# Tuning a minibinder against an Orbilia ACB domain

The target is an ACB domain-containing protein from the fungus Orbilia, possibly just one domain of it.

Target sequence: MPPTKPTPFTLATITAIKHLTPKIESNPDPLQSIRDSTSLYGLYMQATIGDYRRPFPTNPDIYERTAWLKWMSHKGMSQAEAQKQYVEMVSRLMAEYGVED

The site is mostly helical and draws on two stretches of the target, Asp29 to Arg35 and Pro60 to Ser73. The binder is an 87-residue miniprotein that begins without a reliable bound pose.

Starting sequence: DEEDEEEEIEEAMLEIYAFLIELGIEIMKRRGLKFDKKNQKRVSKALDKFYKKLEKDKKKAIKAFKDPKKRKKMAKELEKFMDEELD

In silico complex, binder last:
Amino acid sequence: MPPTKPTPFTLATITAIKHLTPKIESNPDPLQSIRDSTSLYGLYMQATIGDYRRPFPTNPDIYERTAWLKWMSHKGMSQAEAQKQYVEMVSRLMAEYGVED
Amino acid sequence: DEEDEEEEIEEAMLEIYAFLIELGIEIMKRRGLKFDKKNQKRVSKALDKFYKKLEKDKKKAIKAFKDPKKRKKMAKELEKFMDEELD
């Protein structure tokens, strides 16, 4: 039994992993699937690590390249703002994919 | 003010690269390529080569990207390049 309340960001992360990501990965439109998956990834990394600071991998696939660009596009965004935007994006994508919480 | 212009140019080039990735995914779909890691890497590598050509004259690429007719031409040039690279 955890002694602390989860934050909105933590709740959104759990919701995304458990309920949203499987639906995004099952989307038959690969452009929409990759766009939504990497958008969540970019905000999550900005929210947890901050500005991109790892070397870009050699010969990335399209997902890895897109994920990298999404994270890099948030350079300068505070971790608190990234957390807020992540929570909002999870809510929007849940509505789009028909996920009920 | 030169540093501000360079930063604006680099941000605009990233927008172009994102546009090229979306086109690359559409091209994979039209060619019937499976969205596995192997094909995604082939497409990403081809996109990088095309992007490097645009980087030779960033201001020209940015100007073309903002013009709807030239953007459409850029998309057609990418498709032709991808056909040659994916053979």
């Amino acid at each position: 039994m955890p002694p602390t309340k989860p934050t909105p960001f933590t709740l959104a992360t759990i919701t995304a992993i458990k309920h949203l990501t499987p639906k995004i990965e099952s989307n038959p439109d690969p452009l929409q699937s990759i766009r939504d998956s990497t958008s969540l990834y970019g905000l999550y990394m900005q929210a947890t690590i901050g500005d991109y600071r790892r070397p870009f991998p050699t010969n990335p696939d399209i997902y890895e390249r897109t994920a990298w660009l999404k994270w890099m596009s948030h350079k300068g965004m505070s971790q608190a703002e990234a957390q807020k935007q992540y929570v909002e994006m999870v809510s929007r994508l849940m509505a789009e994919y028909g996920v009920e919480d | 003010d030169e540093e501000d212009e360079e930063e604006e140019i680099e941000e605009a080039m990233l927008e172009i690269y994102a546009f090229l990735i979306e086109l690359g995914i559409e091209i994979m779909k039209r060619r019937g390529l499976k969205f596995d890691k192997k094909n995604q890497k082939r497409v990403s590598k081809a996109l990088d080569k095309f992007y490097k050509k645009l980087e030779k004259d960033k201001k020209k690429a940015i100007k073309a990207f903002k013009d709807p007719k030239k953007r459409k031409k850029m998309a057609k040039e990418l498709e032709k390049f991808m056909d040659e690279e994916l053979d």

All structures and outcomes here are computed predictions, with no experimental confirmation. Mutations are in the binder, and each set is made on the best sequence so far, the working design.

## E22L/F35Y/K41M/V43L

Q: Is E22L/F35Y/K41M/V43L neutral for predicted binding?

A: No, it's predicted to be detrimental. The mutations span helix 1, a loop and helix 2, but neither design docks convincingly, so contacts cannot explain the decline. The starting sequence stays.

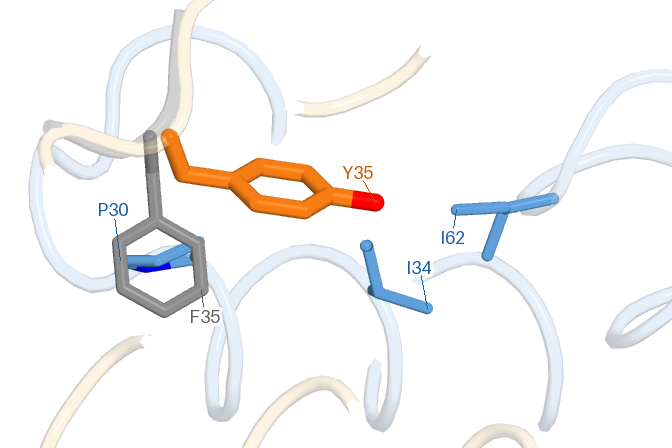
F35Y near target Pro30, Ile34 and Ile62, designs superimposed, with the old side chain gray, the new one orange and target residues blue. In every panel, a dashed line is a polar contact in that particular model; the text goes by what most predictions agree on, which may be fewer bonds.

## L14N/A18L/S44L/F65Y

Q: How is L14N/A18L/S44L/F65Y expected to bind compared with the working design?

A: It is expected to bind far more tightly, and it becomes the working design. A defined pose appears. On binder helix 1, Asn14 meets target Leu69, while Leu18 lies against target Thr66, Leu69 and Lys70. On helix 2, Leu44 rests on target Asp61, Ile62 and Arg65. Binder Tyr65, on helix 3, makes no lasting contact.

The leucines plausibly supply nonpolar surface that alanine and serine lack, though no mutation can be credited alone.

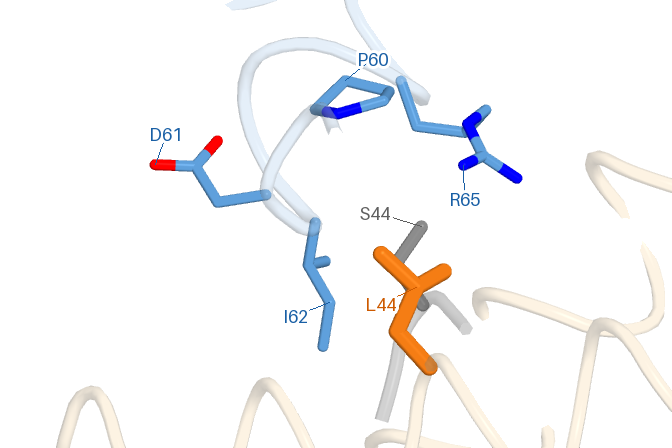
S44L beside target Pro60, Asp61, Ile62 and Arg65.

## L18D/I21Y/I25L/F35Y

Q: Briefly: L18D/I21Y/I25L/F35Y and binding?

A: It greatly impairs predicted binding and is dropped. No dependable pose remains. Beforehand, binder Ile21 touches target Arg65, binder Ile25 touches target Leu31, and the binder's loop residue Phe35 covers target Pro30 and Ile34. Replacing binder Leu18 with aspartate may be especially costly, since burying a charge means stripping away its water.

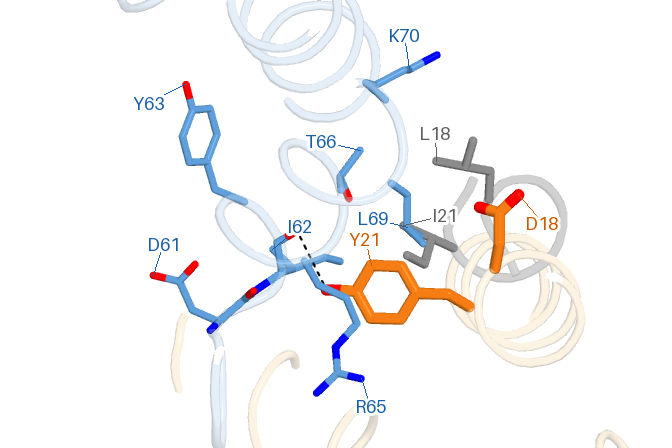
I21Y and L18D with target Ile62, Arg65, Thr66, Leu69 and Lys70.

## F19Y/E26P/D36S/E55R

Q: Does F19Y/E26P/D36S/E55R strengthen or weaken the modelled complex?

A: It weakens the modelled complex sharply and is set aside. Binder Pro26 sits against target Leu31, which the old glutamate only grazes, and the other three positions have no stable contact before or after. The contacts don't explain the loss, but proline lacks a backbone hydrogen bond donor and may disturb helix 1.

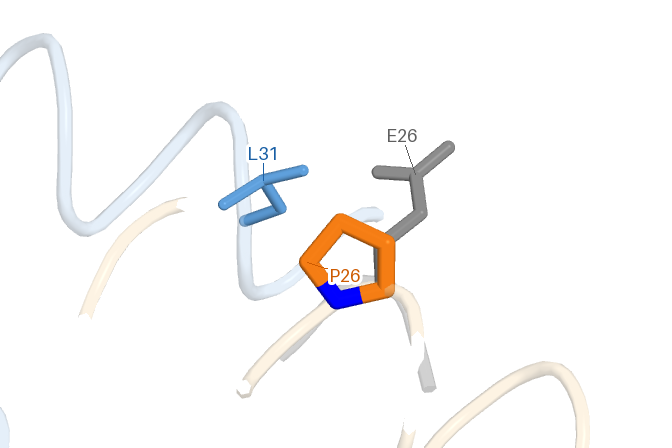
E26P next to target Leu31.

## Y17W/Q40H/D48N

Q: Is Y17W/Q40H/D48N predicted to strengthen or weaken binding?

A: It is predicted to weaken it greatly, and is not kept. In the working design, binder Tyr17 hydrogen-bonds to target Arg65, binder Asp48 forms a salt bridge with the same arginine, and binder Gln40 leans on target Ile62. The variant has no trustworthy pose. Asparagine's missing charge and tryptophan's bulk could both contribute.

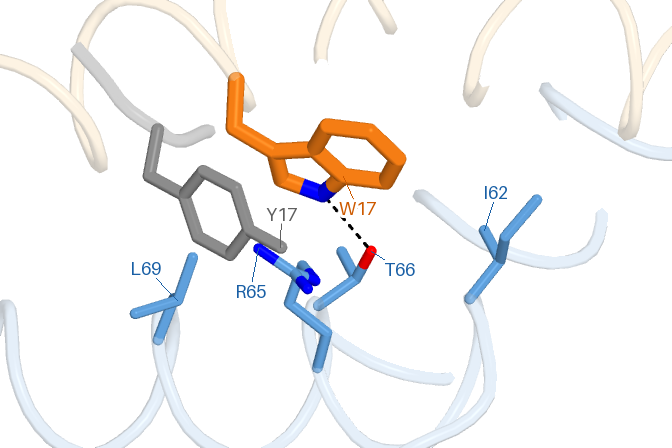
Y17W among target Ile62, Arg65, Thr66 and Leu69.

## E5L/E26L/I27V/Y51A

Q: Is E5L/E26L/I27V/Y51A a neutral change as far as binding goes?

A: No, it's predicted to be beneficial, and all four mutations carry forward. Binder Leu26 settles onto target Leu31, probably a better partner for leucine than for glutamate. The other three have no persistent target contact.

Elsewhere, binder Phe35 reaches target Ile62 and binder Gln40 hydrogen-bonds to that residue's backbone, while binder Tyr17 lets go of target Arg65.

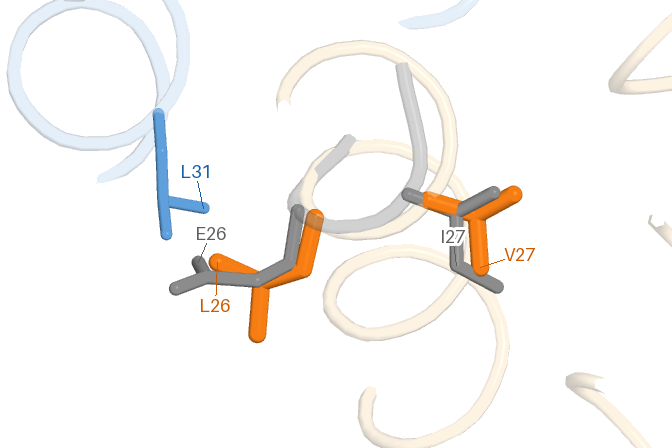
E26L and I27V with target Leu31.

## E7Q/N14L/F35I/L44Q

Q: How does E7Q/N14L/F35I/L44Q compare with the working design?

A: It is predicted to bind far more weakly and is discarded. The pose becomes uncertain. Binder Glu7 gives up the charge that pairs with target Lys75, and binder Asn14, beside target Leu69, turns nonpolar. Binder Phe35 and Leu44 both touch target Ile62, so shrinking one and making the other polar may undermine that hydrophobic cluster.

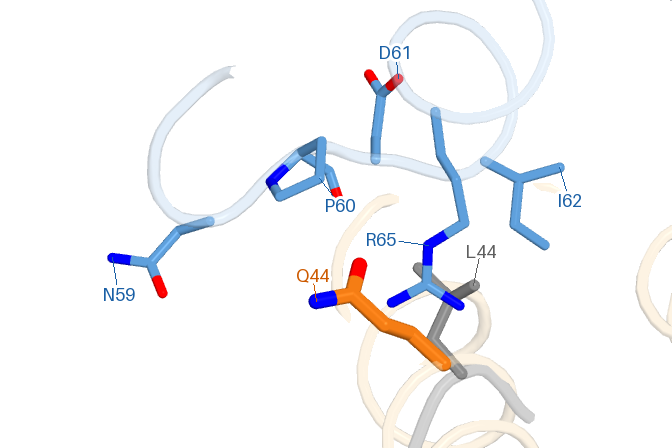
L44Q beside target Asn59, Pro60, Asp61, Ile62 and Arg65.

## L18M/E22I/L26Y/M28L

Q: In short, what does L18M/E22I/L26Y/M28L do to binding?

A: It badly impairs predicted binding, so the working design stands. No clear pose survives. Isoleucine cannot replace binder Glu22's salt bridge to target Arg35, and methionine and tyrosine may fit less well than the binder leucines lying on target Leu69 and Leu31. Binder Met28 only skims target Ile62 to begin with.

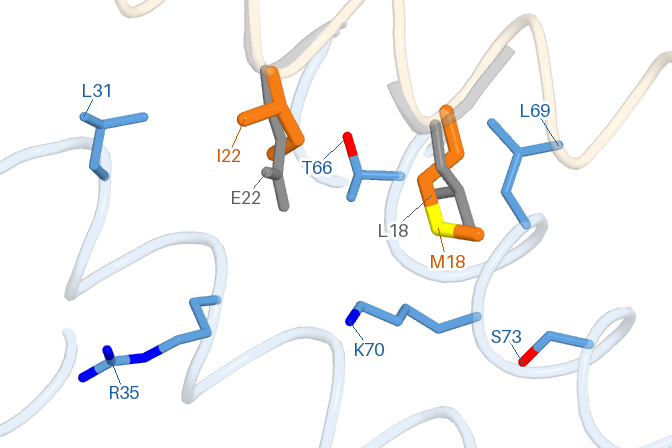
L18M and E22I with target Leu31, Arg35, Thr66, Leu69 and Lys70.

## E10L/I25Y/Q40I

Q: Does E10L/I25Y/Q40I strengthen or weaken the complex?

A: It greatly weakens the computed complex and is dropped. The binder can no longer be placed reliably. Its Ile25 normally nestles against target Leu31 and Ile62, where tyrosine may be too large. Binder Glu10 and Gln40 hydrogen-bond to target Tyr52 and the Ile62 backbone, respectively, which nonpolar side chains cannot do.

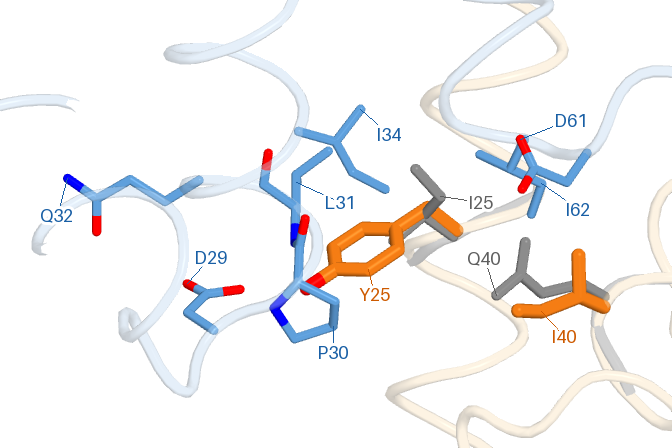
I25Y and Q40I near target Pro30, Leu31, Ile34 and Ile62, designs superimposed.

## E10V/N14I/Y17F

Q: Is E10V/N14I/Y17F predicted to strengthen or weaken binding?

A: It is predicted to strengthen it, and becomes the working design. Where binder Asn14 touches only target Leu69, isoleucine also reaches target Met72 and Ser73. Binder Val10 loses the hydrogen bond to target Tyr52, and binder Phe17 merely brushes target Leu69, less closely than tyrosine does. The broader packing at position 14 plausibly outweighs those losses, although it is not tested alone.

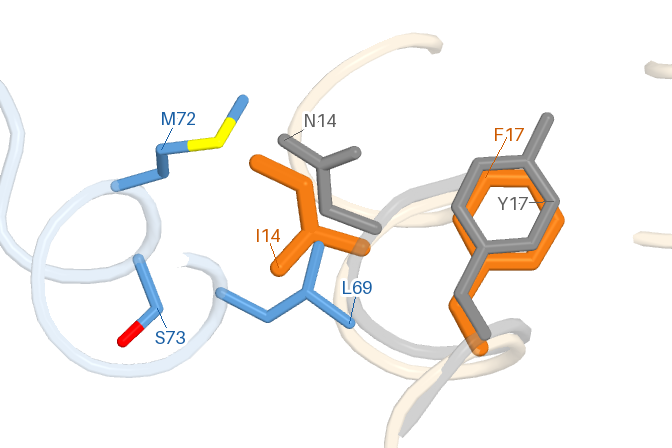
N14I and Y17F with target Leu69, Met72 and Ser73.

## F17K/Q40R/L44S/E55D

Q: Is F17K/Q40R/L44S/E55D neutral for binding?

A: Yes, it's predicted to be about neutral, and the working design is unchanged. Binder Arg40 trades glutamine's contacts with target Ile62 for a salt bridge to target Asp61. Binder Ser44 still touches both of those residues and adds hydrogen bonds to target Arg65 and the Pro60 backbone. Binder position 17 stays marginal, and 55 stays off the interface. The new polar contacts seem to offset what is lost.

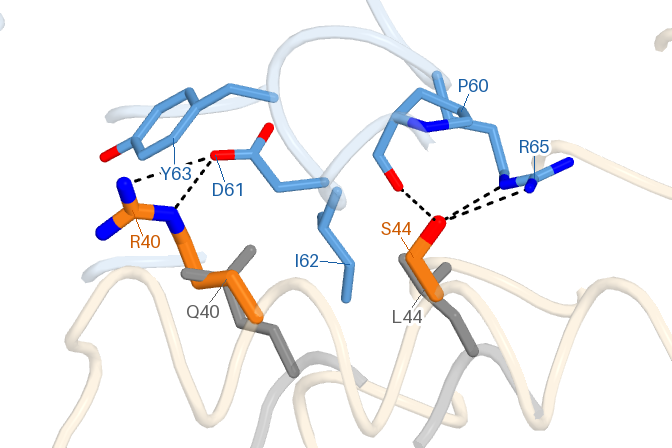
L44S and Q40R with target Pro60, Asp61, Ile62, Tyr63 and Arg65.

## I14Y/K29L/E55R

Q: How is I14Y/K29L/E55R expected to bind relative to the working design?

A: It is expected to bind much more weakly and is not kept. Binder Tyr14 retains target Leu69 and Met72 but loses Ser73. Binder Leu29 touches target Pro30 in place of lysine's salt bridge to target Asp29, while binder Arg55 makes no stable contact. Binder Ile25 also leaves target Pro30, and binder Phe35 leaves target Ile62, suggesting a looser fit overall.

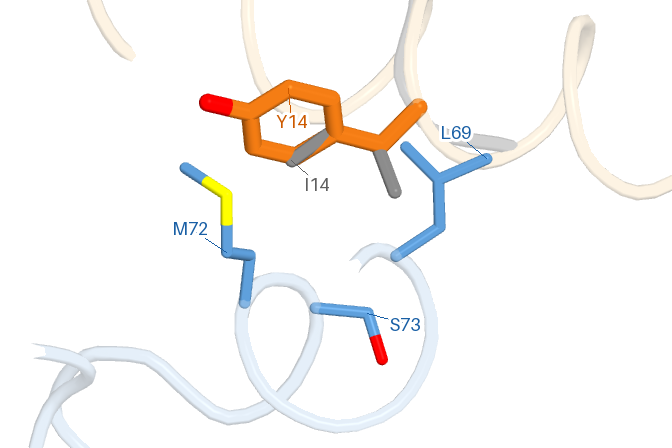
I14Y beside target Leu69, Met72 and Ser73.

## L18W/F35V/Q40R

Q: Briefly: L18W/F35V/Q40R and binding?

A: It severely impairs predicted binding and is discarded. The binder docks differently, with its Trp18 on target Leu31, Ile34 and Arg35, away from leucine's patch around target Leu69. Binder Val35 keeps only target Pro30, and binder position 40 moves from target Ile62 to Ile34. Tryptophan may be too bulky for the original arrangement.

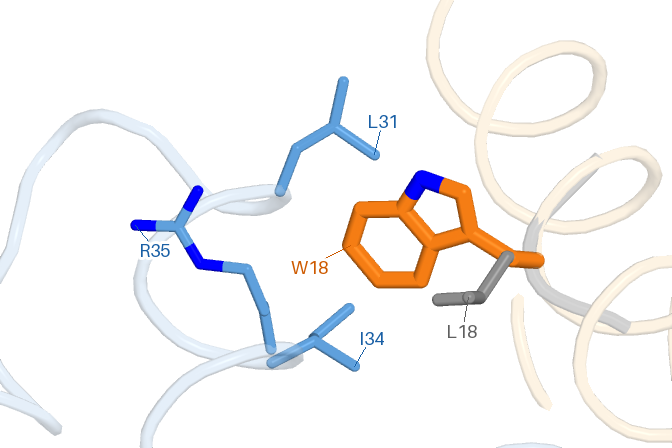
L18W with target Leu31, Ile34 and Arg35, designs superimposed.

## L18I/I25K/D48L

Q: Does L18I/I25K/D48L strengthen or weaken the complex?

A: It weakens the modelled complex greatly and is set aside. There is no credible pose. Lysine brings a charge where binder Ile25 meets nonpolar target Pro30, Leu31 and Ile62, and binder Leu48 cannot form a salt bridge with target Arg65. Either could hurt, so the effect of reshaping binder Leu18 is unclear.

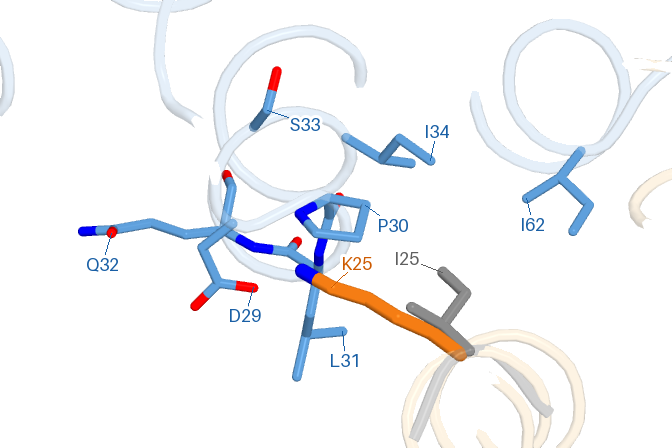
I25K near target Asp29, Pro30, Leu31, Ile34 and Ile62, designs superimposed.

## F17Y/L18E/E22L/Q40I

Q: Is F17Y/L18E/E22L/Q40I predicted to strengthen or weaken binding?

A: It is predicted to weaken it by a wide margin, and is dropped. In a changed pose, binder Glu18 forms salt bridges with target Arg35 and Lys70, and binder Tyr17 lies across target Ile62, Arg65 and Leu69. Binder Leu22 keeps target Leu31 but loses the bridge to Arg35, and binder Ile40 disengages. The new charge pairs apparently fail to make up for the original packing.

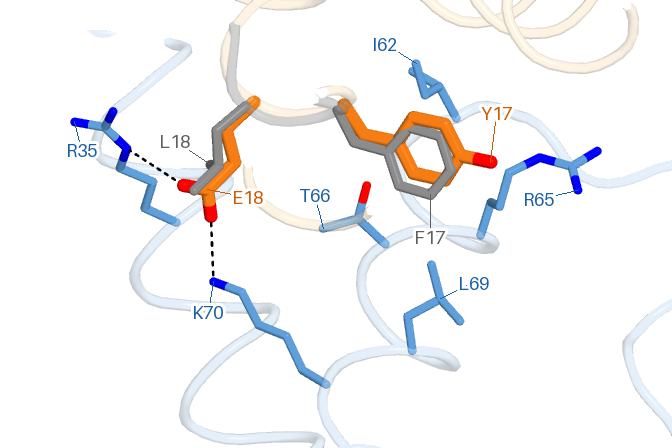
L18E and F17Y with target Arg35, Ile62, Arg65, Leu69 and Lys70, designs superimposed.

## F17Y/E22D/F35A/L44M

Q: Is F17Y/E22D/F35A/L44M a neutral change for binding?

A: No, it's predicted to be strongly detrimental, and is not kept. The pose shifts, again putting binder Tyr17 on target Ile62, Arg65 and Leu69. The shorter binder Asp22 makes no bridge to target Arg35, binder Ala35 loses all of phenylalanine's contacts, and binder Met44 holds only target Ile62. Removing the ring may cost the loop its anchor.

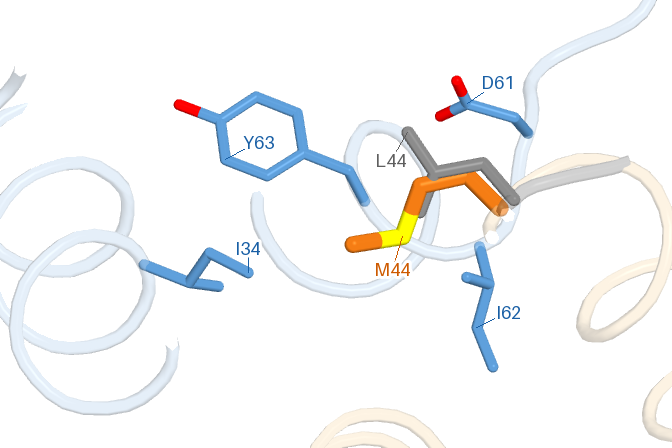
L44M near target Ile34, Asp61, Ile62 and Tyr63, designs superimposed.

## L5E/L18A/V27I/L44S

Q: How does L5E/L18A/V27I/L44S compare with the working design?

A: It is predicted to bind far more weakly and is discarded. All four mutations restore starting residues, and the defined pose disappears. Binder positions 5 and 27 have no regular target contact, and serine at 44 is tolerated in an earlier combination. That points, by inference, to alanine being too small to replace binder Leu18 against target Thr66, Leu69 and Lys70.

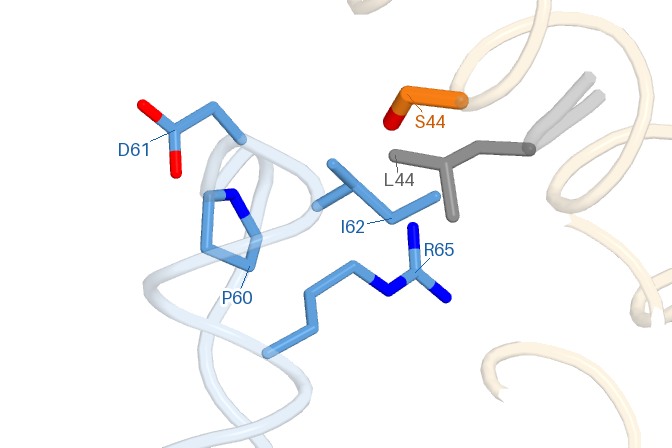
L44S beside target Pro60, Asp61, Ile62 and Arg65.

## The final design

The best design combines L14N/A18L/S44L/F65Y, E5L/E26L/I27V/Y51A and E10V/N14I/Y17F, in that order. It is predicted to bind far better than the start, with a confidently modelled interface.

Final sequence: DEEDLEEEIVEAMIEIFLFLIELGILVMKRRGLKFDKKNQKRVLKALDKFAKKLEKDKKKAIKAYKDPKKRKKMAKELEKFMDEELD

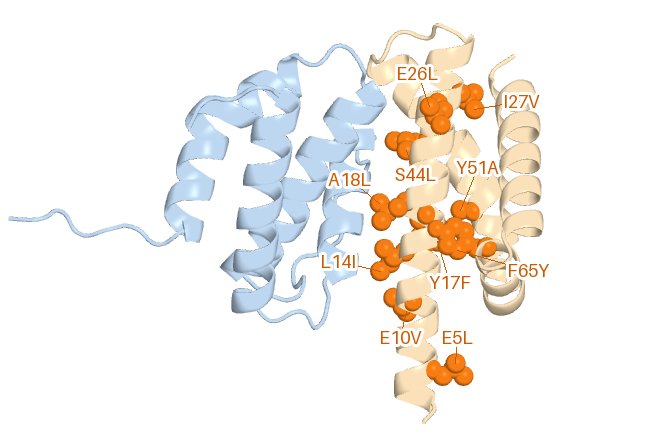
The final complex, with the target pale blue, the binder pale orange and side chains that differ from the start as orange spheres.

## What this target wants from a binder

The predictions favor a stripe of medium-sized aliphatic side chains along binder helix 1. Binder Ile14 and Leu18 cover the patch around target Leu69, binder Ile21 meets target Arg65, and binder Ile25 and Leu26 cover target Leu31. From the loop, binder Phe35 spans target Pro30, Ile34 and Ile62.

They also favor complementary charges around that core: binder Glu22 with target Arg35, binder Lys29 with target Asp29, and binder Asp48 with target Arg65. Binder positions 40 and 44, facing target Asp61 and Ile62, look more adaptable, since a design carrying arginine and serine does about as well as one with glutamine and leucine.

Because mutations come in groups, the cautions are inferences. Every design that replaces binder Leu18, Ile25 or Phe35 fares worse, as does every one that removes one of those salt bridges. The predictions argue against charge or aromatic bulk at binder positions 18 and 25, a smaller side chain at 35, and proline within helix 1.